User: What surface does this minibinder cover on its target, a DUF2274 domain-containing protein from Sphingomonadales?

Target: MIRLPKLPDKTPIKLAITIMPDLDEKLRAYASFYKDFYGNEESVSSLVPAILEAFLEGDREFSRRRKKSGAK

Starting design: GPVTIESPYKGIPEAKWPILRTVLVDILDYVMDLAFNGPAAAEEKRRRAERLGDEHGDLLREQIRSSAEARRAQ

A model of the two together, with the target as the first chain:
């Protein structure tokens, strides 16, 4: 008889953010650029995580070098 | 309009959700301002976004990973 451990709670929790109209316009324009450039349509909801990941990876690398060299 | 980010895990405490929302919005605001208006216009926002990334980066990466997995679960 298979005994499974208690499964993790994998039910998605939606986290909504409210943004100003100016930011909304920029995100929509970015999505349009993405579609025109790659030929794939991606929703703002799909692009936001990718944008944030790119920022965080760049910020982590810059911050790490700053601490090592002492430069700001 | 609202932007929805889904987390497939309940591991992020509800007490962190307001901070997560604020940090996401502020980082997005910077990145979009930089992309459309350039580094000089976004300079003030850069410092704020970098501080938020330093302070909350692990929480954000966890949320981002969860959202990407939910989006690709087809």
């Amino acid at each position: 008889m298979i005994r499974l451990p208690k499964l993790p709670d994998k039910t998605p929790i939606k986290l909504a953010i409210t943004i100003m109209p100016d930011l909304d316009e920029k995100l929509r324009a970015y999505a349009s650029f993405y579609k025109d450039f790659y030929g794939n349509e991606e929703s703002v909801s799909s692009l936001v995580p990718a944008i944030l990941e790119a920022f965080l990876e760049g910020d982590r690398e810059f911050s790490r070098r700053r601490k090592k060299s002492g430069a700001k | 309009g609202p932007v929805t980010i889904e987390s497939p895990y309940k591991g992020i405490p509800e007490a962190k959700w307001p901070i997560l929302r604020t940090v996401l919005v502020d980082i997005l605001d910077y990145v979009m301002d930089l992309a459309f208006n350039g580094p000089a216009a976004a300079e003030e926002k850069r410092r704020r976004a970098e501080r938020l990334g330093d302070e909350h980066g692990d929480l954000l990466r966890e949320q981002i990973r969860s959202s990407a997995e939910a989006r690709r679960a087809q």

Reply: It covers an exposed target strand, I13 to T18, and a largely hydrophobic helical surface that includes target L23, L27, V48, I51, L52 and F55. The binder pairs a strand with the target's and lays its two helices across the rest. All structures and binding effects here are computed predictions, with no experimental measurements behind them.

User: How does S7L+Y9I+L24I compare with the start?

Reply: Predicted binding is far stronger. On the binder strand, S7 makes a backbone hydrogen bond with target I13, whereas L7 pairs with target L15 and rests against I17 and V48. Y9 only grazes the target, but I9 also bonds to the backbone of target L15. In the first helix, I24 keeps target L52 and adds I17. The pose and strand pairing shift, plausibly burying more hydrophobic surface, though no mutation can take sole credit. All three carry forward in the best design so far.

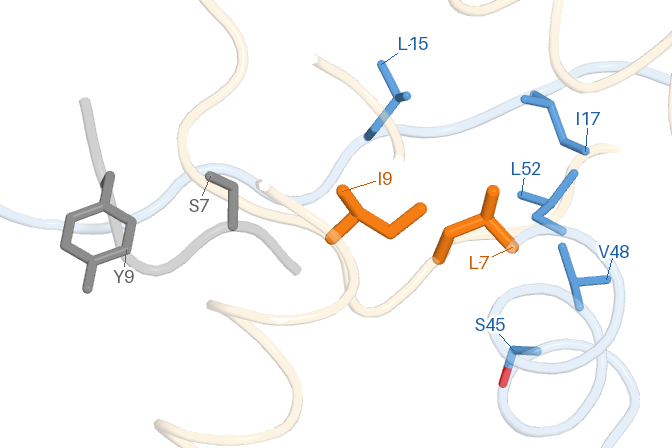
S7L+Y9I near target L15, I17 and V48, with the old binder laid onto the new pose, old side chains gray, new ones orange and target residues blue. Throughout, dashed lines are the polar contacts of just the one model drawn; the discussion ignores those that don't recur across predictions.

User: What does L28Y do on that background?

Reply: This candidate is far inferior by the score and is dropped. Binder L28, in the first helix, nestles among target L23, L27, V48, I51 and L52. With tyrosine, the binder cannot be placed reliably. The pocket probably has trouble accommodating a larger ring with a polar hydroxyl.

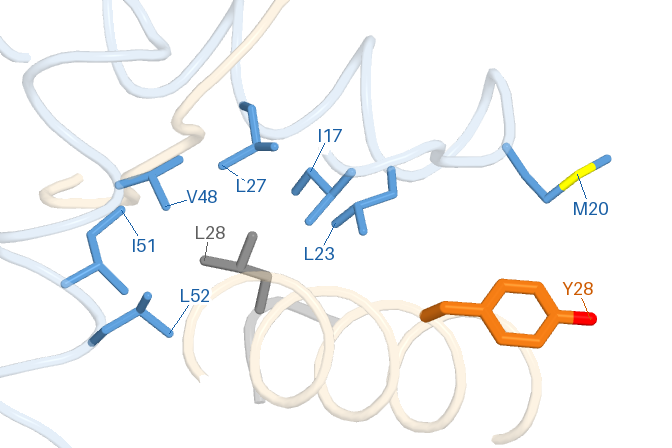
L28Y laid onto the earlier pose, among target L23, L27, V48, I51 and L52.

User: And P2F+V25F+F36E?

Reply: Predicted binding is much weaker. Near the binder's N-terminus, F2 leans on target T18, which proline only brushes. In the first helix, F25 trades target I17 for L23 while keeping I19, and E36 replaces packing against target K26, A29 and Y30 with a salt bridge to K26. Crowding at 25 or lost aromatic packing at 36 could be responsible.

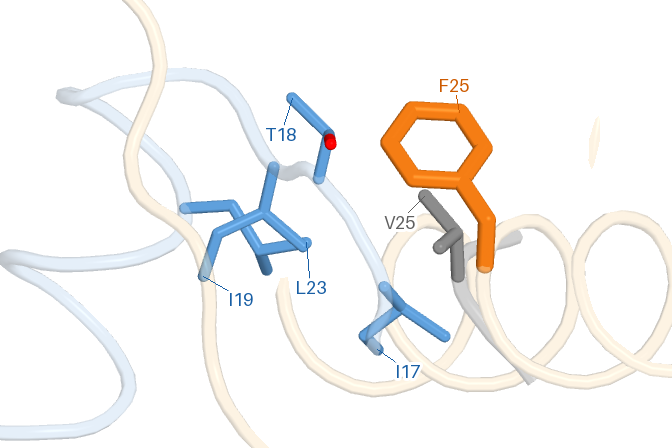
V25F beside target I17, T18, I19 and L23.

User: What about R61M?

Reply: The score is about level, so R61 stays. This second-helix arginine touches target L56 and forms a salt bridge with E57, but lies near the positive target R60. Methionine contacts target E53, L56 and E57. Losing an attraction and a repulsion together may cancel out.

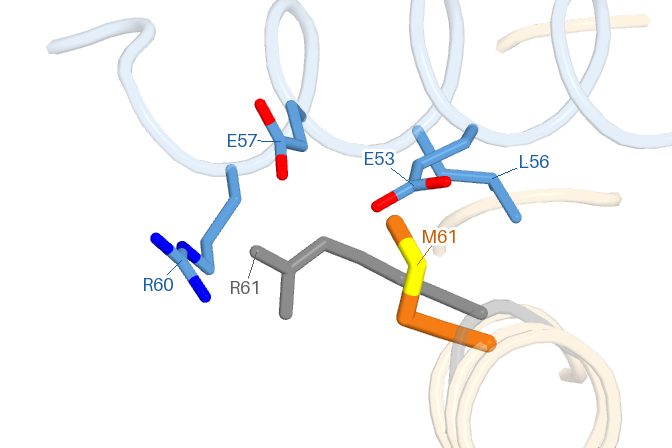
R61M with target E53, L56, E57 and R60.

User: How does I24V+E50Q fare?

Reply: The pair is expected to hurt. Binder V24 still meets target I17 and L52, and position 50, in the second helix, stays at the fringe of target F55 and D59. Hydrogen bonds from binder T4 to target T18 and binder I9 to target L15 disappear. Valine may fill its space less well, but its effect is not isolated.

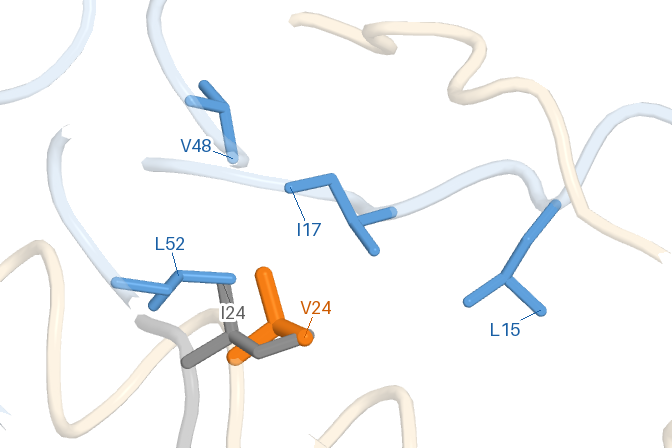
I24V among target L15, I17, V48 and L52.

User: What happens with V25L+A49V?

Reply: It is expected to be a far weaker binder. L25 keeps target I17 but loses I19, while second-helix V49 meets target F55 as alanine does. The pose shifts, and binder V3 pairs with target I17 instead of I19. Both candidates that enlarge position 25 do badly, suggesting limited room there, although each carries other mutations.

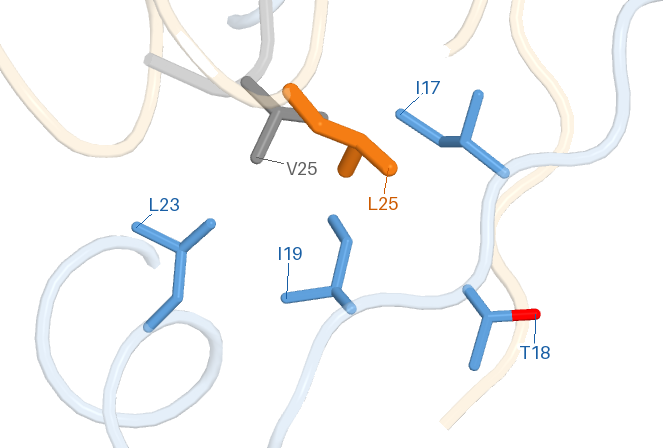
V25L beside target I17, T18, I19 and L23.

User: And I5W?

Reply: Predicted binding is weaker. On the binder strand, I5 bonds to the backbone of target I17 and touches I19 and S45. Tryptophan contacts target I19 and V48 but loses that bond, and binder I9 loses its bond to target L15. The bulky ring seems to disturb strand pairing.

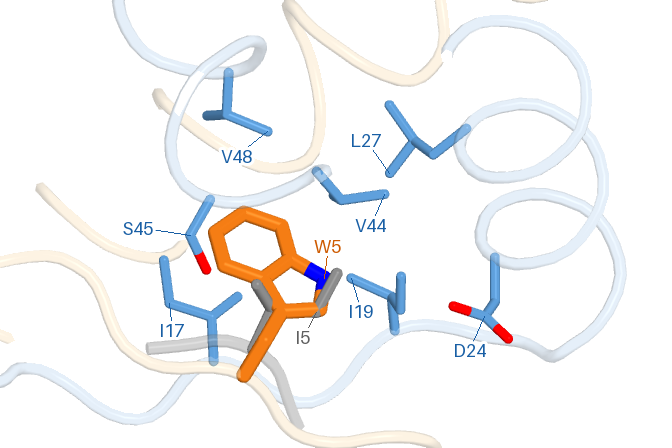
I5W near target I17, I19, S45 and V48.

User: What does Q63F do?

Reply: It is expected to help. Q63, in the binder's second helix, has no consistent partner, whereas phenylalanine lies against target L52, likely extending the hydrophobic interface. Binder I9 also switches its backbone pairing from target L15 to I13. Q63F joins the best design so far.

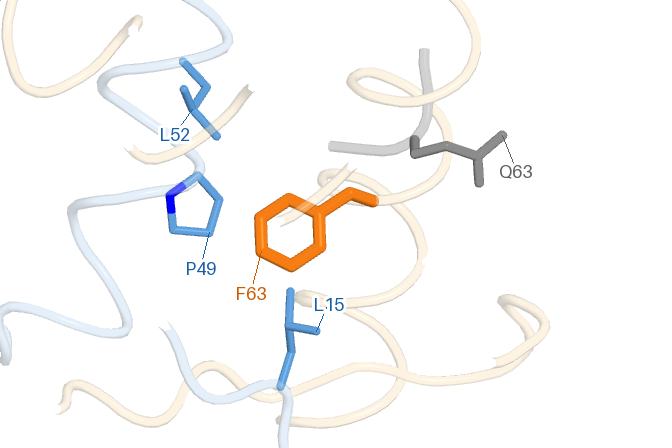
Q63F with target L15, P49 and L52.

User: How does D33L compare with that design?

Reply: Predicted binding is essentially unchanged, and D33 stays. Either side chain at this first-helix position only skims target K26, so leucine probably finds little to bury.

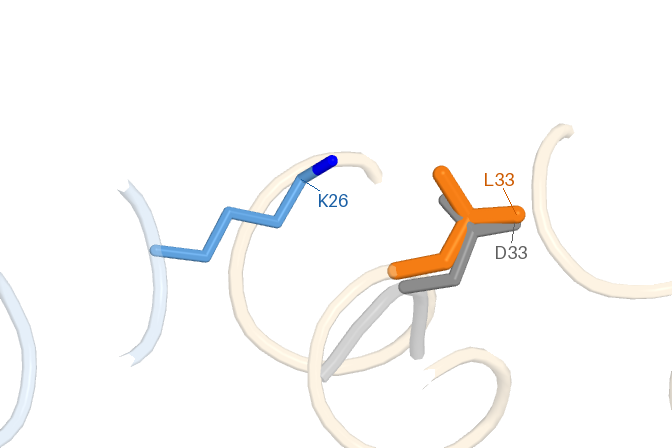
D33L beside target K26.

User: And D33P, at the same position?

Reply: That is inferior by the score. Contact with target K26 remains marginal, but binder F36 loses target A29 and Y30. Proline cannot donate a backbone hydrogen bond, so it may distort the helix that positions F36.

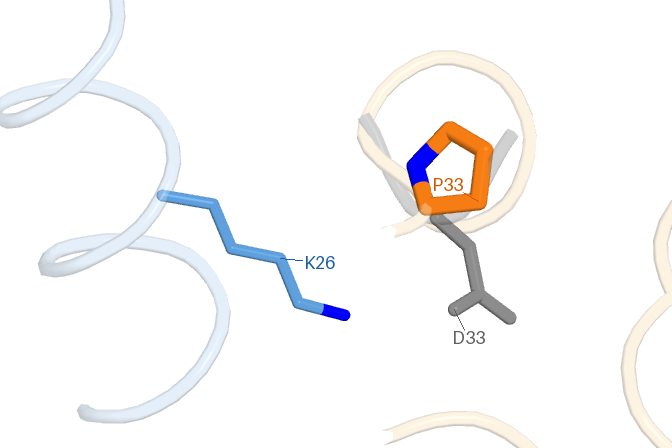
D33P beside target K26.

User: What about W17Y+M32L?

Reply: It scores about the same and is not kept. In the first helix, W17 covers target I13, K14 and L15, while tyrosine reaches only L15. Binder L32 retains methionine's contacts with target L23, K26, L27 and Y30, but loses I51. The remaining packing apparently suffices.

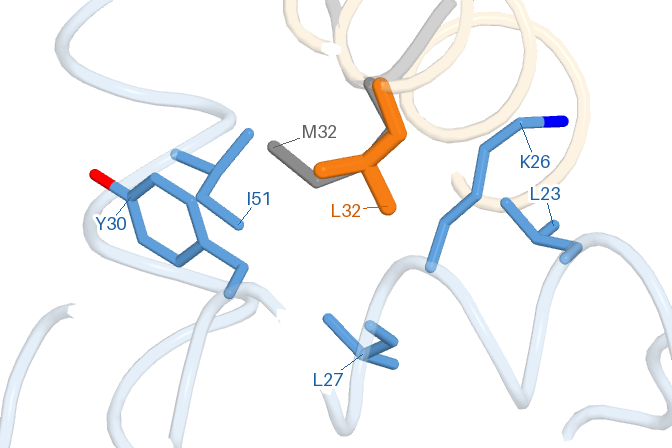
M32L among target L23, K26, L27, Y30 and I51.

User: How does N37T fare?

Reply: It is expected to make little difference, so N37 remains. Both residues, in the binder's first helix, hardly reach target K26. Binder D33 gains a salt bridge to that lysine, without evident benefit.

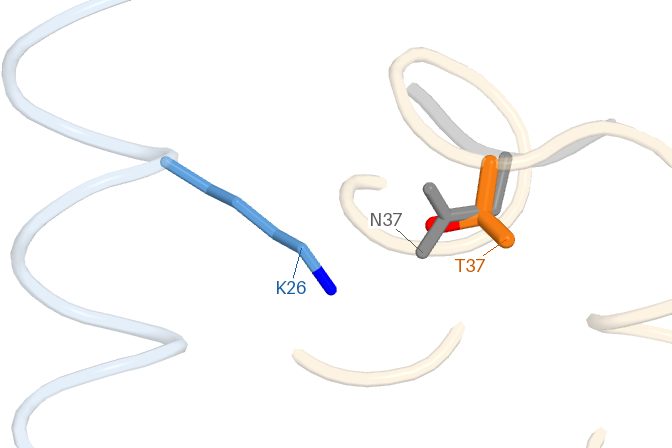
N37T near target K26.

User: And E6N+R21K?

Reply: Predicted binding is similar, and neither mutation carries forward. On the binder strand, N6 touches target K14 as glutamate does. In the first helix, K21 reproduces arginine's contacts with target L15 and I17 and its hydrogen bond to the backbone of target A16. Both offer a long nonpolar stem ending in a donor, which may explain the tie.

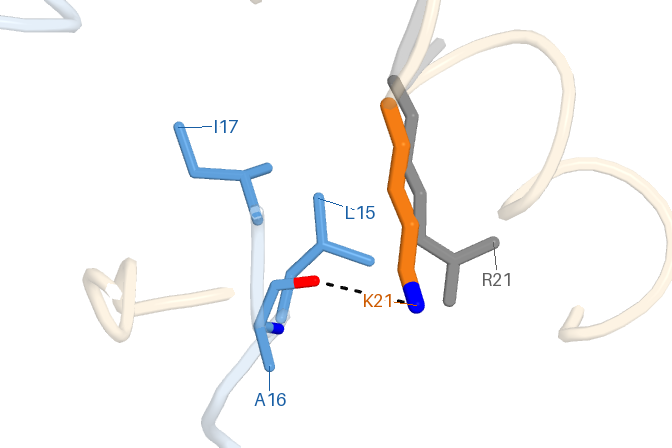
R21K with target L15, A16 and I17.

User: What happens with R46Q?

Reply: The score hardly moves, and R46 stays. Neither side chain at this second-helix position holds a lasting contact with the target, consistent with that result.

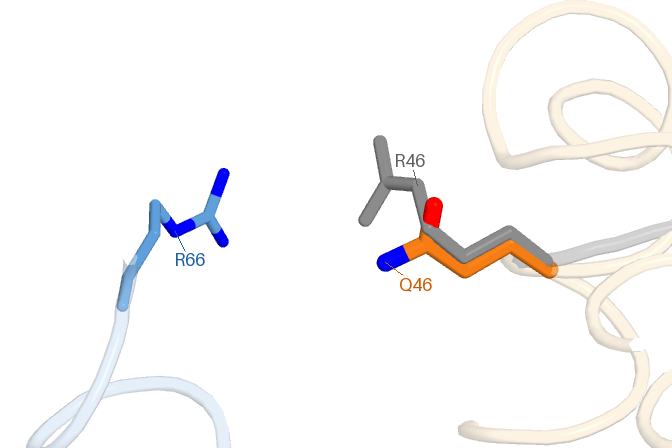
R46Q shown with target R66.

User: What about L7K+L28K?

Reply: It is expected to be a much weaker binder, and no dependable bound arrangement emerges. Binder L7 normally sits against target I17, S45 and V48, and binder L28 against target L27, V48, I51 and L52. Burying charge in these mostly nonpolar sites is probably costly, though the two effects cannot be separated.

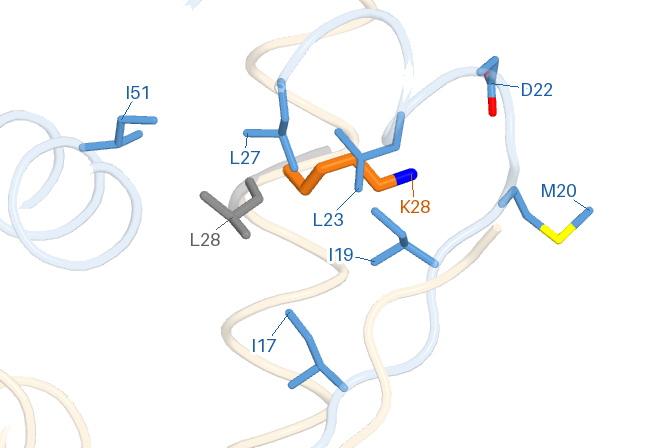
L28K laid onto the earlier pose, near target I17, L23, L27 and I51.

User: How does V3P+K10I do?

Reply: It is superior by the score. These positions lie in loops flanking the binder strand. P3 preserves valine's backbone bond to target I19 and contact with D24, and adds packing against target I19 and P21. Binder K10 has no stable partner, whereas I10 reaches target K10 and P12. Either end could supply the gain, and both mutations enter the best design so far.

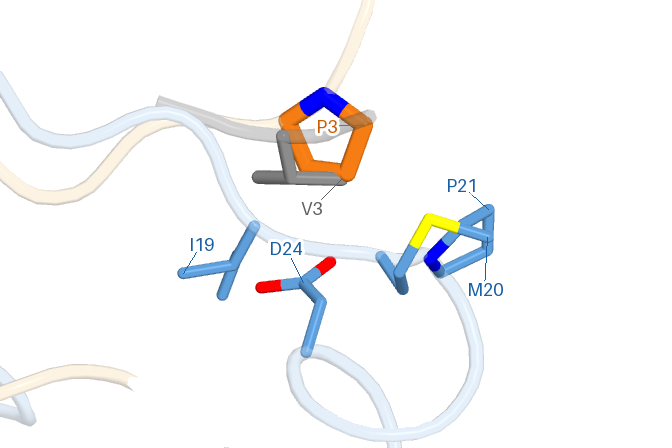
V3P beside target I19, M20, P21 and D24.

User: What does A49V+E50H+D54K do from there?

Reply: Predicted binding is comparable, so none is kept. Binder V49 still meets target F55. In the second helix, E50 and D54 both lie near the similarly negative target D59. H50 instead hydrogen-bonds to it and touches target F55, while K54 scarcely reaches it. Binder L28 loses target L52, perhaps offsetting any electrostatic relief. The tolerance of A49V here also points toward V25L in the earlier loss, although the backgrounds differ.

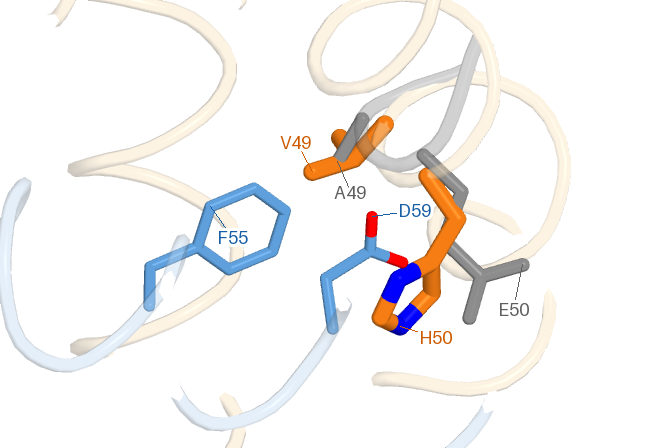
A49V+E50H with target F55 and D59.

User: And L7I?

Reply: It is about equal by the score, so L7 stays. Isoleucine maintains the backbone bond to target L15 and contacts with S45 and V48, but loses target I17. Either aliphatic shape appears to suit this strand position.

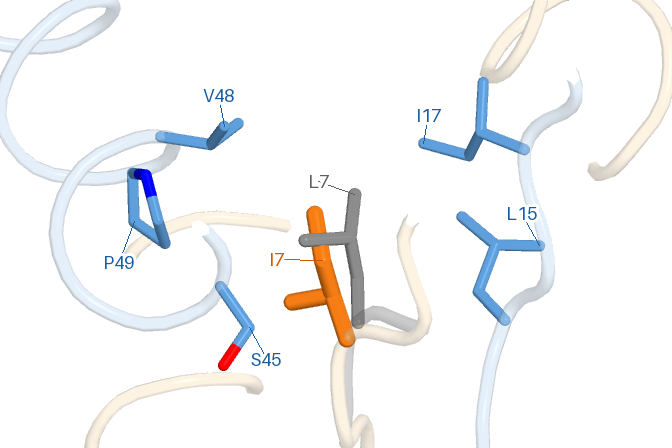
L7I among target L15, I17, S45 and V48.

User: What about F36L+E50L?

Reply: It is expected to bind about as well and is not adopted. Binder L36 keeps target K26 and Y30 and exchanges A29 for F33. L50 replaces a like-charge approach to target D59 with packing against F55 and D59, while binder D29 comes near the negative target D22. Leucine seems an adequate hydrophobic substitute at 36, though opposing effects could be hidden.

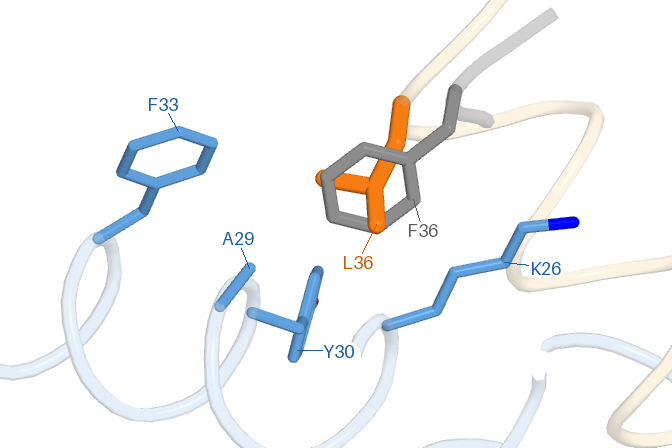
F36L near target K26, A29, Y30 and F33.

User: Which candidate ranks highest overall?

Reply: The one carrying V3P+S7L+Y9I+K10I+L24I+Q63F. It is far superior to the start by the score, and its interface is predicted with confidence.

Final design: GPPTIELPIIGIPEAKWPILRTVIVDILDYVMDLAFNGPAAAEEKRRRAERLGDEHGDLLREFIRSSAEARRAQ

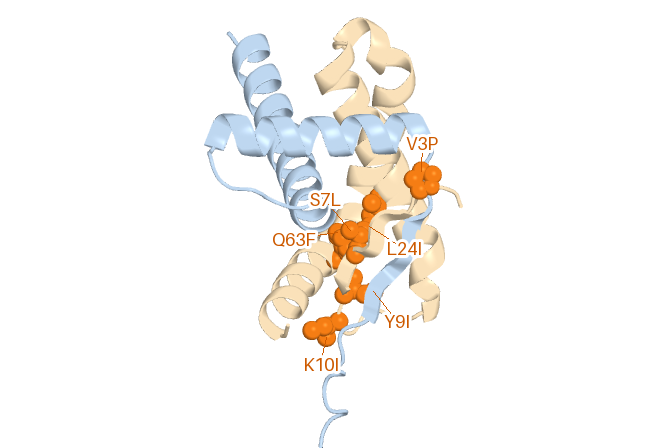
The whole final complex, with the target pale blue, the binder pale orange and side chains that differ from the start as orange spheres.

User: What does this target want from a binder?

Reply: The predictions favor a strand paired along target I13 to I19, with aliphatic side chains at binder positions 5, 7 and 9. Binder P3 and I10, assessed only together, extend the packing at its ends.

In the first helix, they favor leucine at 28 in the hydrophobic pocket, isoleucine at 24, compact valine at 25, and sizeable nonpolar residues at 32 and 36. Arginine or lysine at 21 can reach the target backbone. In the second helix, phenylalanine at 63 covers target V48, P49 and L52, and is the only gain traced to a single mutation.

They disfavor bulky rings at binder positions 5 and 28, lysines at 7 and 28 together, proline at 33 and, less certainly, larger residues at 25. Removing like charges near target D59 and R60 brings no clear predicted gain, so strand pairing and well-fitted hydrophobic packing come first.